Designing a minibinder for ribosomal silencing factor RsfS from Bacteroidota

Target sequence: MDKNKSSELSTRLSEVVVYGMQEKKANEIVRLDLRNINSSVSDYFVICHADSHIQAHAIAKSVEDEVYKAFGQDPQFKEGQGTGEWLILDFVDVVVHIFKKEQRTLYAIEDLWGDAQIQDFQSA

Starting binder: RYERERRELIREARQAMEDAARWRERAAGDGEDPEEVQLTFRAAVIAAMRDYMEAMERLHEEEQQ

Predicted complex (target, then binder):
Amino acid sequence: MDKNKSSELSTRLSEVVVYGMQEKKANEIVRLDLRNINSSVSDYFVICHADSHIQAHAIAKSVEDEVYKAFGQDPQFKEGQGTGEWLILDFVDVVVHIFKKEQRTLYAIEDLWGDAQIQDFQSA
Amino acid sequence: RYERERRELIREARQAMEDAARWRERAAGDGEDPEEVQLTFRAAVIAAMRDYMEAMERLHEEEQQ
């Protein structure tokens, strides 16, 4: 697959993820551009947090629905469904992280990728 | 100190992910199956992230004591 076309698709995928997060009023939506990082598995991480585990699950559902509508794609892997403290939706080229705020601060996953370019998105 | 230990965990996780990337480059150069190389690489990175998170949880619990 041509890397330029794959990168354009992953960028569009990340934008759909952000939209899904905005639909459920996710907080502090951040996209990490990992395309220049040799050790990354994905082009982007998209990260937000929720005020409750109920909202976290609603955000995840919205993201899944919107990505499926746009690409016909379900996550390859999902984790964290039981607690709602940290949810992962793995769409391969884009990995989605939805935290409760306390867990976002605790894990500081953005620091693992300190060389990433970071873009903030407004909450809806 | 808590912050110093956090930084060490971050460094360790980053090193593990970089090691996986170096392995990926060598495997590709050896002509191994690209699909199998990618799956192995992703598994290694995911494992490093999981180990990091478990270590951060333990560090947090220790600070609470």
């Amino acid at each position: 697959m041509d890397k330029n076309k794959s990168s354009e698709l992953s960028t569009r995928l990340s934008e759909v993820v952000v939209y899904g997060m905005q639909e459920k009023k996710a907080n502090e939506i951040v996209r990490l551009d990992l395309r220049n990082i040799n050790s990354s598995v994905s082009d982007y991480f998209v990260i937000c947090h929720a005020d409750s585990h109920i909202q976290a699950h609603a955000i995840a559902k919205s993201v899944e629905d919107e990505v499926y509508k746009a690409f016909g794609q379900d996550p390859q892997f999902k984790e964290g469904q039981g607690t709602g403290e940290w949810l992962i939706l793995d769409f391969v080229d884009v990995v989605v992280h939805i935290f409760k705020k306390e867990q976002r601060t605790l894990y500081a996953i953005e620091d693992l990728w300190g060389d990433a370019q970071i873009q903030d998105f407004q909450s809806a | 100190r808590y912050e110093r230990e956090r930084r060490e965990l971050i460094r360790e996780a980053r090193q593990a992910m970089e090691d996986a990337a170096r392995w990926r480059e060598r495997a590709a150069g050896d002509g191994e199956d690209p699909e199998e190389v990618q799956l192995t690489f992703r598994a290694a990175v995911i494992a490093a992230m999981r180990d990091y998170m478990e270590a951060m949880e333990r560090l947090h619990e220790e600070e609470q004591q």

Every structure and outcome here comes from computer prediction, and no binding was measured.

1. What does R14S/E18H do to the starting binder? Its R14 lies against target L112, hydrogen-bonds to that residue's backbone and forms a salt bridge with target D115, while its E18 only grazes target S39. The variant scores below the start, which remains the current lead. The model cannot place it reliably on the target. Serine has neither arginine's reach nor its charge, a likely cause, though H18 may contribute.

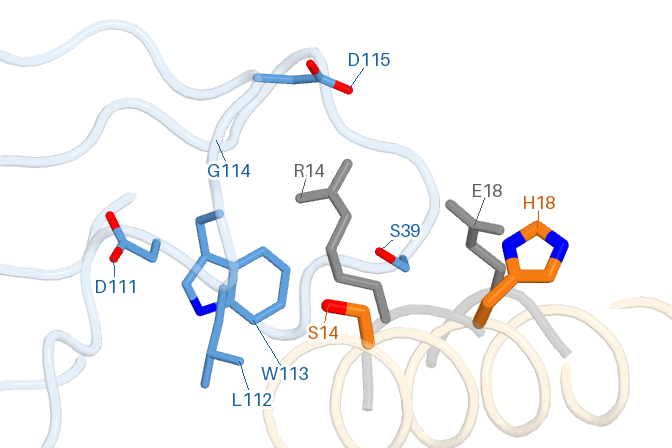
R14S/E18H near target S39, L112 and D115, with old side chains in gray, new ones in orange and target residues in blue. Here and below, any dashes link polar atoms that lie close in one sampled model; the text follows the consensus of the predictions, so the two can differ.

2. How does M17F/I46F fare? Binder M17 rests on target W113, and binder I46 has no steady partner. Predicted binding is improved, and this variant becomes the current lead. F17 reaches target L112 as well as W113, and F46 settles against target V41 and V95. Both rings plausibly cover more hydrophobic surface, but their shares of the gain cannot be separated.

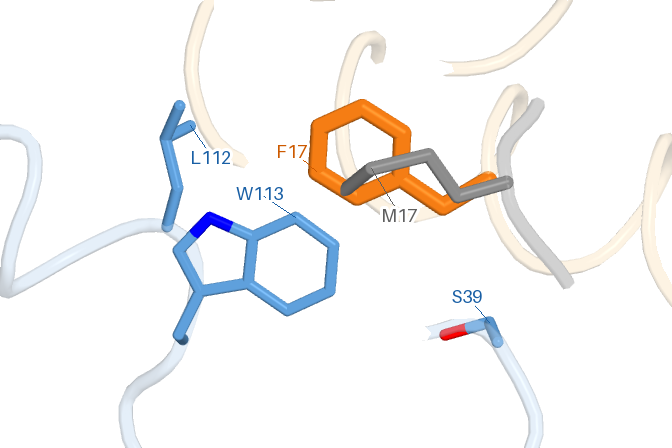
M17F beside target L112 and W113.

3. What comes of E18L/R42M? Binder E18 skims target S39. Binder R42 leans on target V41, hydrogen-bonds to the backbone of V41 and V92, and pairs with the charge of D90. This variant scores below the current lead. L18 sits more firmly on S39, but M42 keeps only the nonpolar contact with V41. Methionine cannot stand in for arginine's charged, hydrogen-bonding tip, which probably explains the drop.

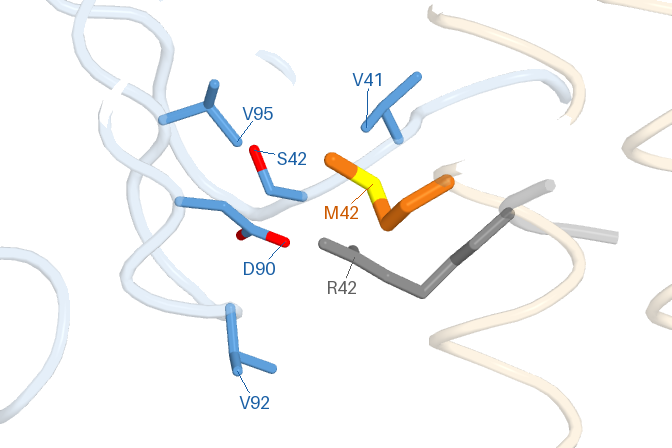
R42M with target V41, D90 and V92.

4. And E18V/F46L? Binder E18 has just its light touch on target S39, while the ring of binder F46 covers target V41 and V95. Predicted binding is reduced. V18 finds no steady partner, and L46 leaves both valines and merely brushes target D90. Leucine is hydrophobic too, so the patch may need a ring's size and shape.

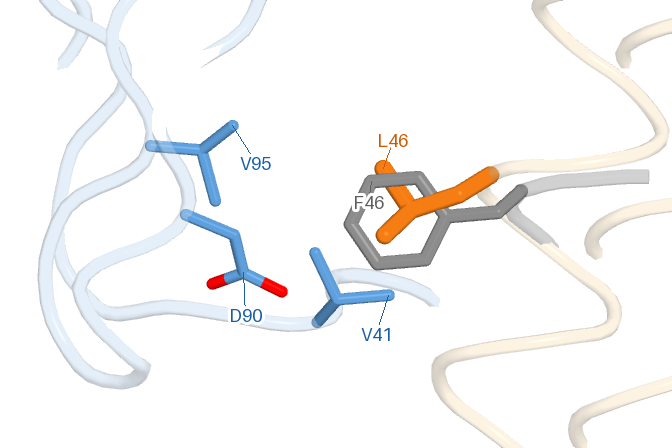
F46L near target V41, D90 and V95.

5. What happens with F46M/R50L? Binder F46 sits on target V41 and V95, and binder R50 makes a salt bridge with target E79. The current lead scores above this variant. M46 shifts to target F77 and I88, and L50 meets target W86. These new hydrophobic contacts apparently do not repay the loss of the valine contacts and the charge pair.

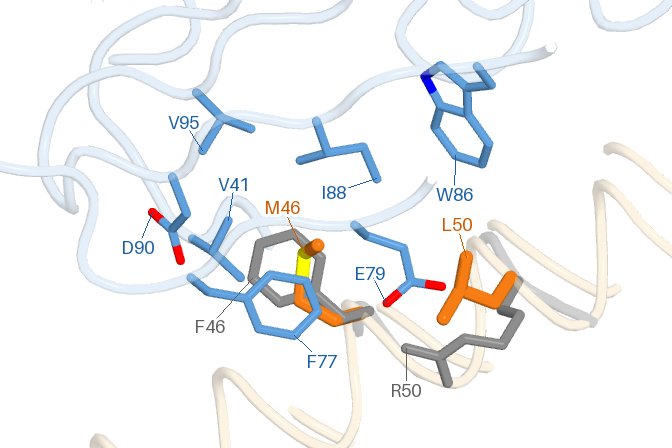
F46M/R50L among target V41, F77, E79, W86, I88 and V95.

6. What is the effect of Y2R/A16E/F17M/M56V? In the binder, Y2 grazes target L106, A16 has no steady partner, F17 lies on target L112 and W113, and M56 brushes target L106 and Y107. Predicted binding is essentially unchanged, and the current lead stays. R2 and E16 make no lasting contact, M17 loses L112, and V56 fits more closely against L106 and Y107. A loss and a gain may cancel, or the ring at 17 may matter little.

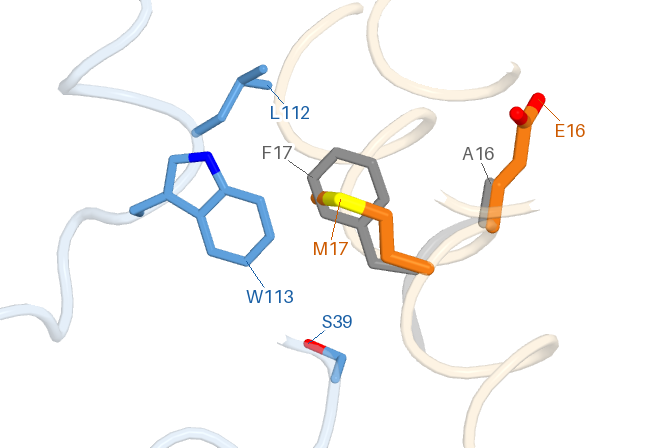
F17M and A16E, with target L112 and W113.

7. Where does F41H/R42N/R50N/E57W land? Binder F41 covers the target's S39–V41 loop, and binder R42 and R50 pair with target D90 and E79. Binder E57 touches target L106 and hydrogen-bonds to Y107, but lies near the like charge of target E85. The variant scores far below the current lead, and no dependable binding position emerges. Losing both salt bridges while making the ring at 41 more polar could account for this, though no single substitution can be blamed.

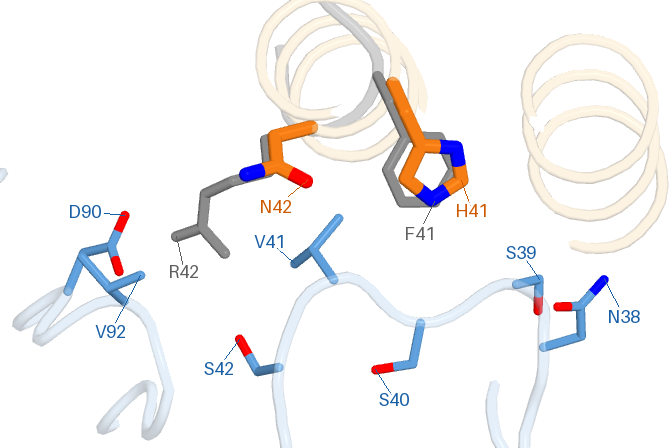
R42N and F41H by target S39, S40, V41 and D90.

8. What does M53A/H60K bring? Binder M53 lies against target W86, Y107 and I109, and binder H60 against target L106. Predicted binding is greatly improved, making this the current lead. A53 still touches W86 and Y107, while K60 keeps L106 and adds a salt bridge to target E102. Binder E57 also gains a hydrogen bond to target Q103. The small alanine may let the helix seat better against the target's rings, but the new charge pair could matter too.

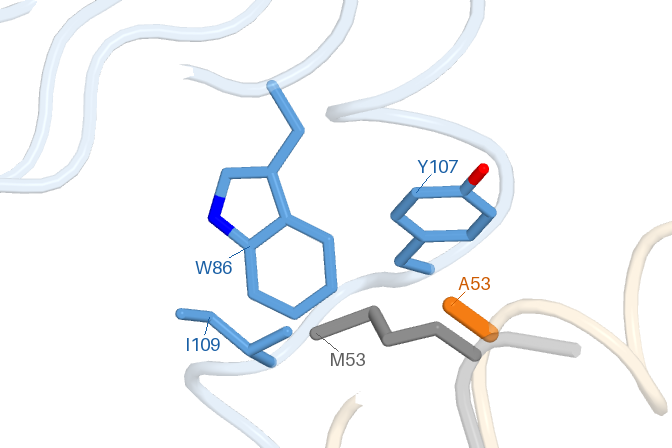
M53A facing target W86, Y107 and I109.

9. How does E3R/F17A/V45T/Q64E compare? Binder E3 and Q64 have no steady partners, F17 contacts target L112 and W113, and V45 contacts target V41 and W113. It scores below the current lead. R3 and E64 stay unengaged, A17 loses L112, and T45 loses W113. A smaller side chain and a more polar one probably leave this hydrophobic patch less well covered.

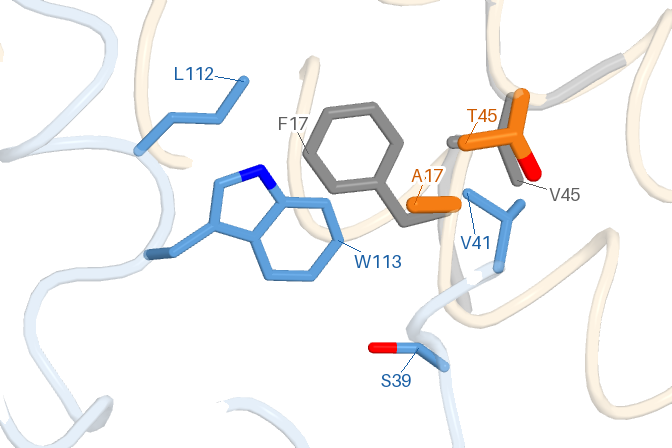
F17A and V45T around target V41, L112 and W113.

10. What about E18A/Y52S/M56L/E57K? Binder E18 skims target S39, Y52 touches target L112 and hydrogen-bonds to the Y107 backbone, and M56 rests on target L106. Binder E57 hydrogen-bonds to target Q103 and Y107 but sits near E85. The variant scores above the current lead and replaces it. L56 lies on Y107, while A18, S52 and K57 touch the target only lightly. Binder I10 gains contact with target D111, and binder R14 with L112 and D115. Relief of the repulsion with E85 and a closer fit of the first helix may outweigh the lost hydrogen bonds.

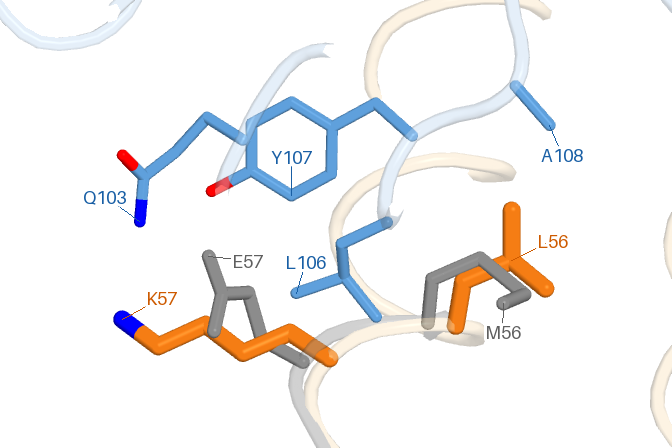
E57K and M56L near target Q103, L106 and Y107.

11. What follows from R24L/A53E? Binder R24 hydrogen-bonds to target N38, including its backbone, and binder A53 nestles against target W86 and Y107. Predicted binding is sharply reduced, and the model finds no convincing placement. Leucine's side chain cannot hydrogen-bond, and glutamate would push a charge into an aromatic patch. Either could be responsible.

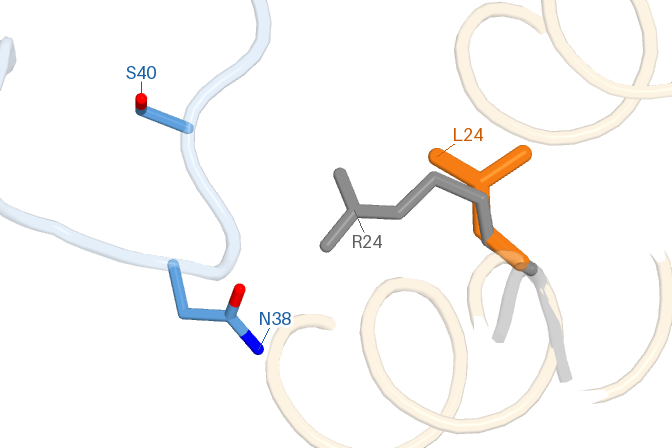
R24L by target N38 and S40, overlaid on the current lead's pose.

12. How does R6W/R14V/R42V/L56N turn out? Binder R6, R14 and R42 form salt bridges with target D111, D115 and D90, respectively, and binder L56 rests on target Y107. This variant scores far below the current lead, with no trustworthy modelled complex. The likeliest reason is that those aspartates all lose their partners, along with the backbone hydrogen bonds from R14 and R42.

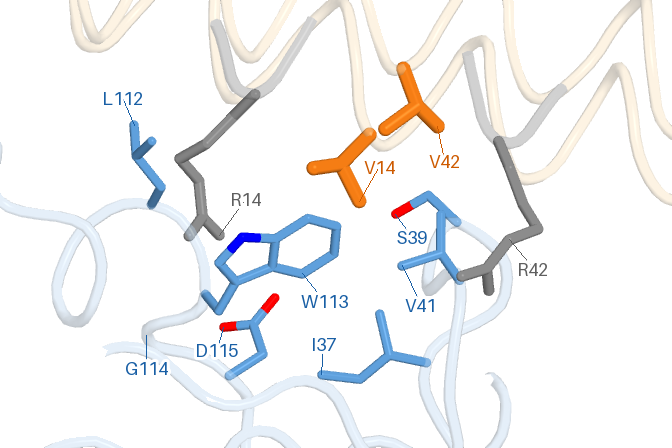
R14V and R42V near target V41, L112 and D115, overlaid on the current lead's pose.

13. What does R50K/K60G do? Binder R50 pairs with target E79, and binder K60 now simply lies along target L106. Predicted binding is reduced. K50 preserves the salt bridge, but G60 hardly reaches L106. Elsewhere, binder R14 loses its salt bridge to target D115, and binder L56 moves from target Y107 to L112. Glycine, which has no side chain and tends to weaken helices, is the likelier cause, though it is not tested alone.

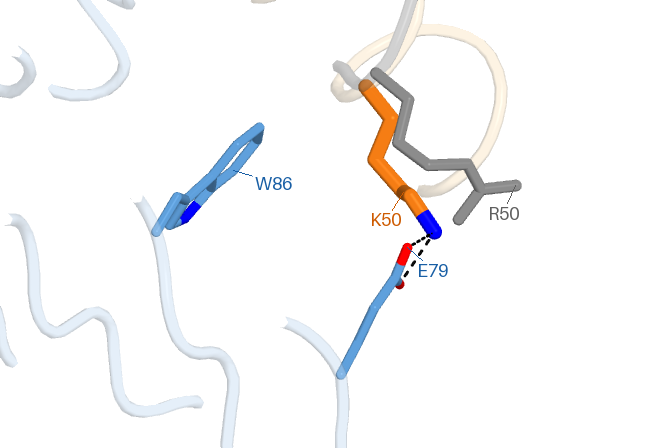
R50K with target E79 and W86.

14. And R24Y/R42F/L56Y/K57R? Binder R24 hydrogen-bonds to target N38, and binder R42 engages target V41, V92 and D90. Binder L56 sits on target Y107, while K57 grazes L106 and Y107. The variant falls far below the current lead, and its position on the target is uncertain. Rings probably cannot reproduce the arginines' polar contacts, and their bulk may crowd the interface.

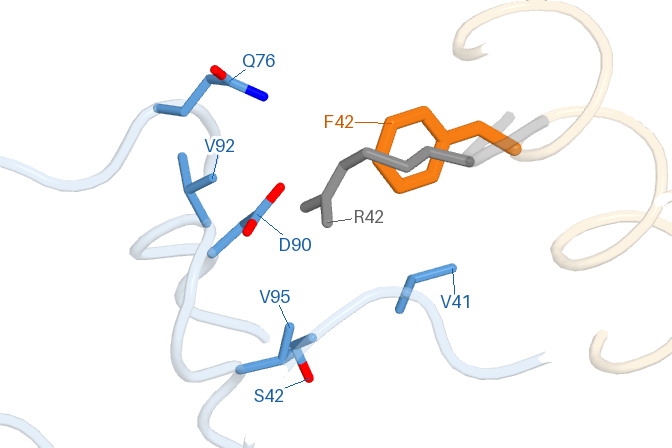
R42F near target V41, D90 and V92, overlaid on the current lead's pose.

15. What is the result of A53M/K60N? Binder A53 touches target W86 and Y107, and binder K60 touches target L106. Predicted binding is greatly reduced. Yet M53 reaches further, adding target F99, I109 and L112, and N60 hydrogen-bonds to the L106 backbone. Meanwhile binder I10, R14 and L56 lose their close fit against target D111, L112 and Y107, respectively. Methionine may wedge the binder out of position. That would agree with variant 8, although position 60 changes in both.

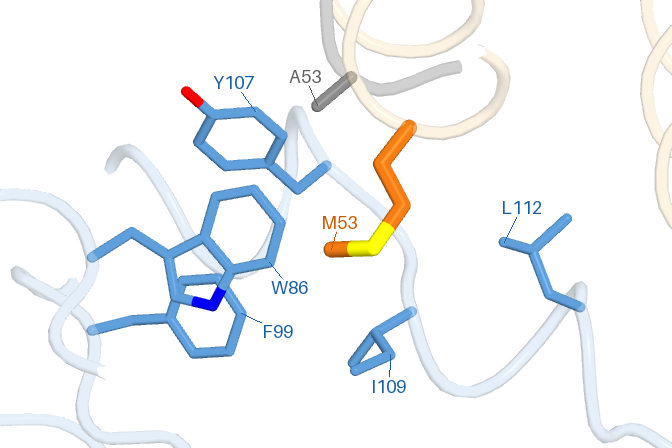
A53M among target W86, F99, Y107, I109 and L112.

16. How does Y2M/R14L/R24S/R42L perform? Binder Y2 only brushes target L106, while R14, R24 and R42 hydrogen-bond to the target's backbone, with R14 and R42 also pairing with target D115 and D90. It scores far below the current lead and cannot be placed with any certainty. Leucine can mimic arginine's nonpolar stem but not its tip, so the missing polar contacts are the probable cause.

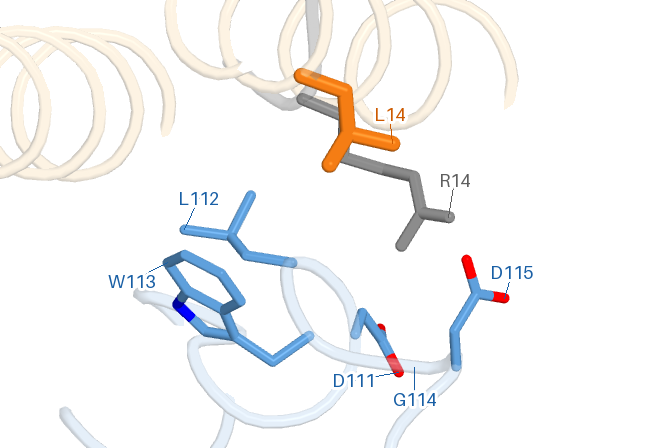
R14L by target D111, L112 and D115, overlaid on the current lead's pose.

17. What comes of I10V/F17Y/F46G/M49H? Binder I10 contacts target D111 and L112, and F17 contacts target L112 and W113. Binder F46 covers target V41, F77 and V95, and M49 lies on target F45, I109 and W113. Predicted binding is much reduced, with no reliable binding arrangement. Each substitution shrinks a hydrophobic side chain or makes it more polar, which together plausibly undermines the core of the interface.

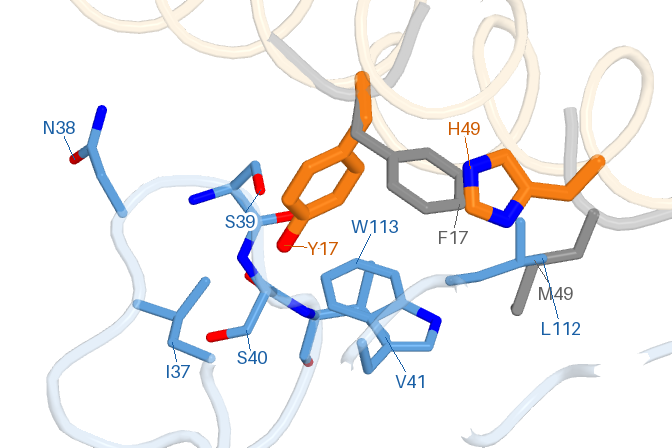
F17Y and M49H near target V41, L112 and W113, overlaid on the current lead's pose.

18. What does R6H/V45T change? Binder R6 forms a salt bridge with target D111, and binder V45 touches target V41 and W113. The current lead scores far above this variant. H6 only just reaches D111, T45 loses W113 as it did in variant 9, and binder M49 loses target I109. Histidine is short and mostly uncharged, and threonine brings a hydroxyl into a nonpolar spot, so both may contribute.

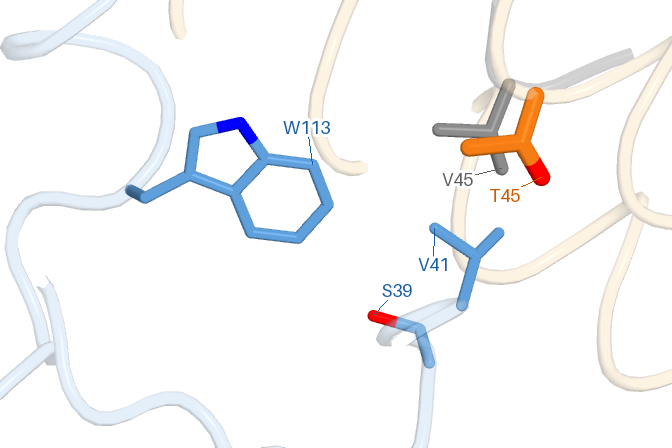
V45T with target V41 and W113.

19. How does F41L/K57S fare? Binder F41 spreads over target S39, S40 and V41, while binder K57 lightly touches target L106 and Y107. Predicted binding is steeply reduced, and the model settles on no credible placement. Since K57 makes so little contact, suspicion falls on the loss of the broad ring at 41, although serine could also weaken the helix.

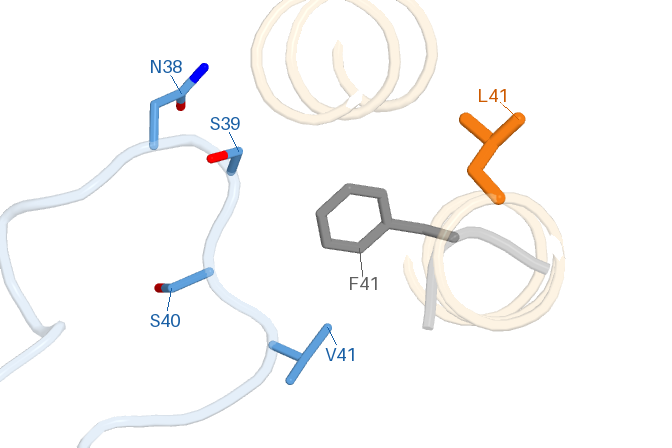
F41L against target S39, S40 and V41, overlaid on the current lead's pose.

The best design overall is variant 10, which carries M17F/E18A/I46F/Y52S/M53A/M56L/E57K/H60K. It scores far above the start, and its interface is predicted with confidence.

Final binder: RYERERRELIREARQAFADAARWRERAAGDGEDPEEVQLTFRAAVFAAMRDSAEALKRLKEEEQQ

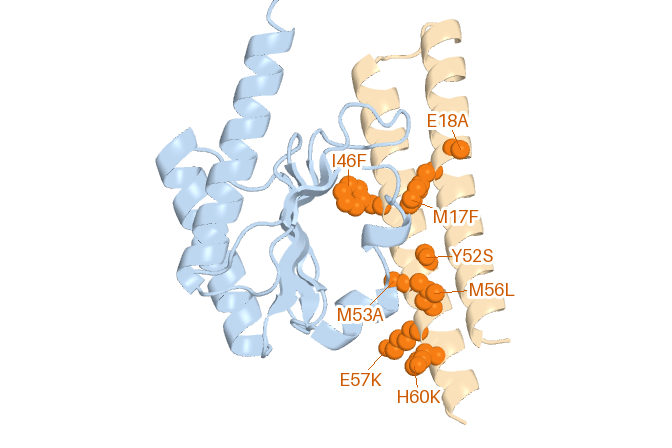
The whole final complex, with the target in pale blue, the binder in pale orange and side chains that differ from the start as orange spheres.

What does RsfS want from a binder? The predictions favor a hydrophobic core ringed by long, positively charged side chains. In the binder's core, they favor phenylalanine at 41 over the target's S39–V41 loop and at 46 against target V41, F77 and V95. Binder I10, F17, V45 and M49 cover the surface around target I109, L112 and W113, with methionine also appearing tolerable at 17. Facing target W86, L106 and Y107, the preferred combination is a small alanine at 53, leucine at 56 and lysine at 60.

Around the edge, the predictions favor binder arginines at 6, 14, 42 and 50 for target D111, D115, D90 and E79, and at 24 for target N38. They disfavor stripping those charges, putting polar residues in the core, enlarging position 53 or placing glycine at the interface, and an acid at 57 near target E85 may be best avoided. Because substitutions always come in groups, these preferences are inferences, firmest where several variants agree, as at binder positions 14, 42 and 46.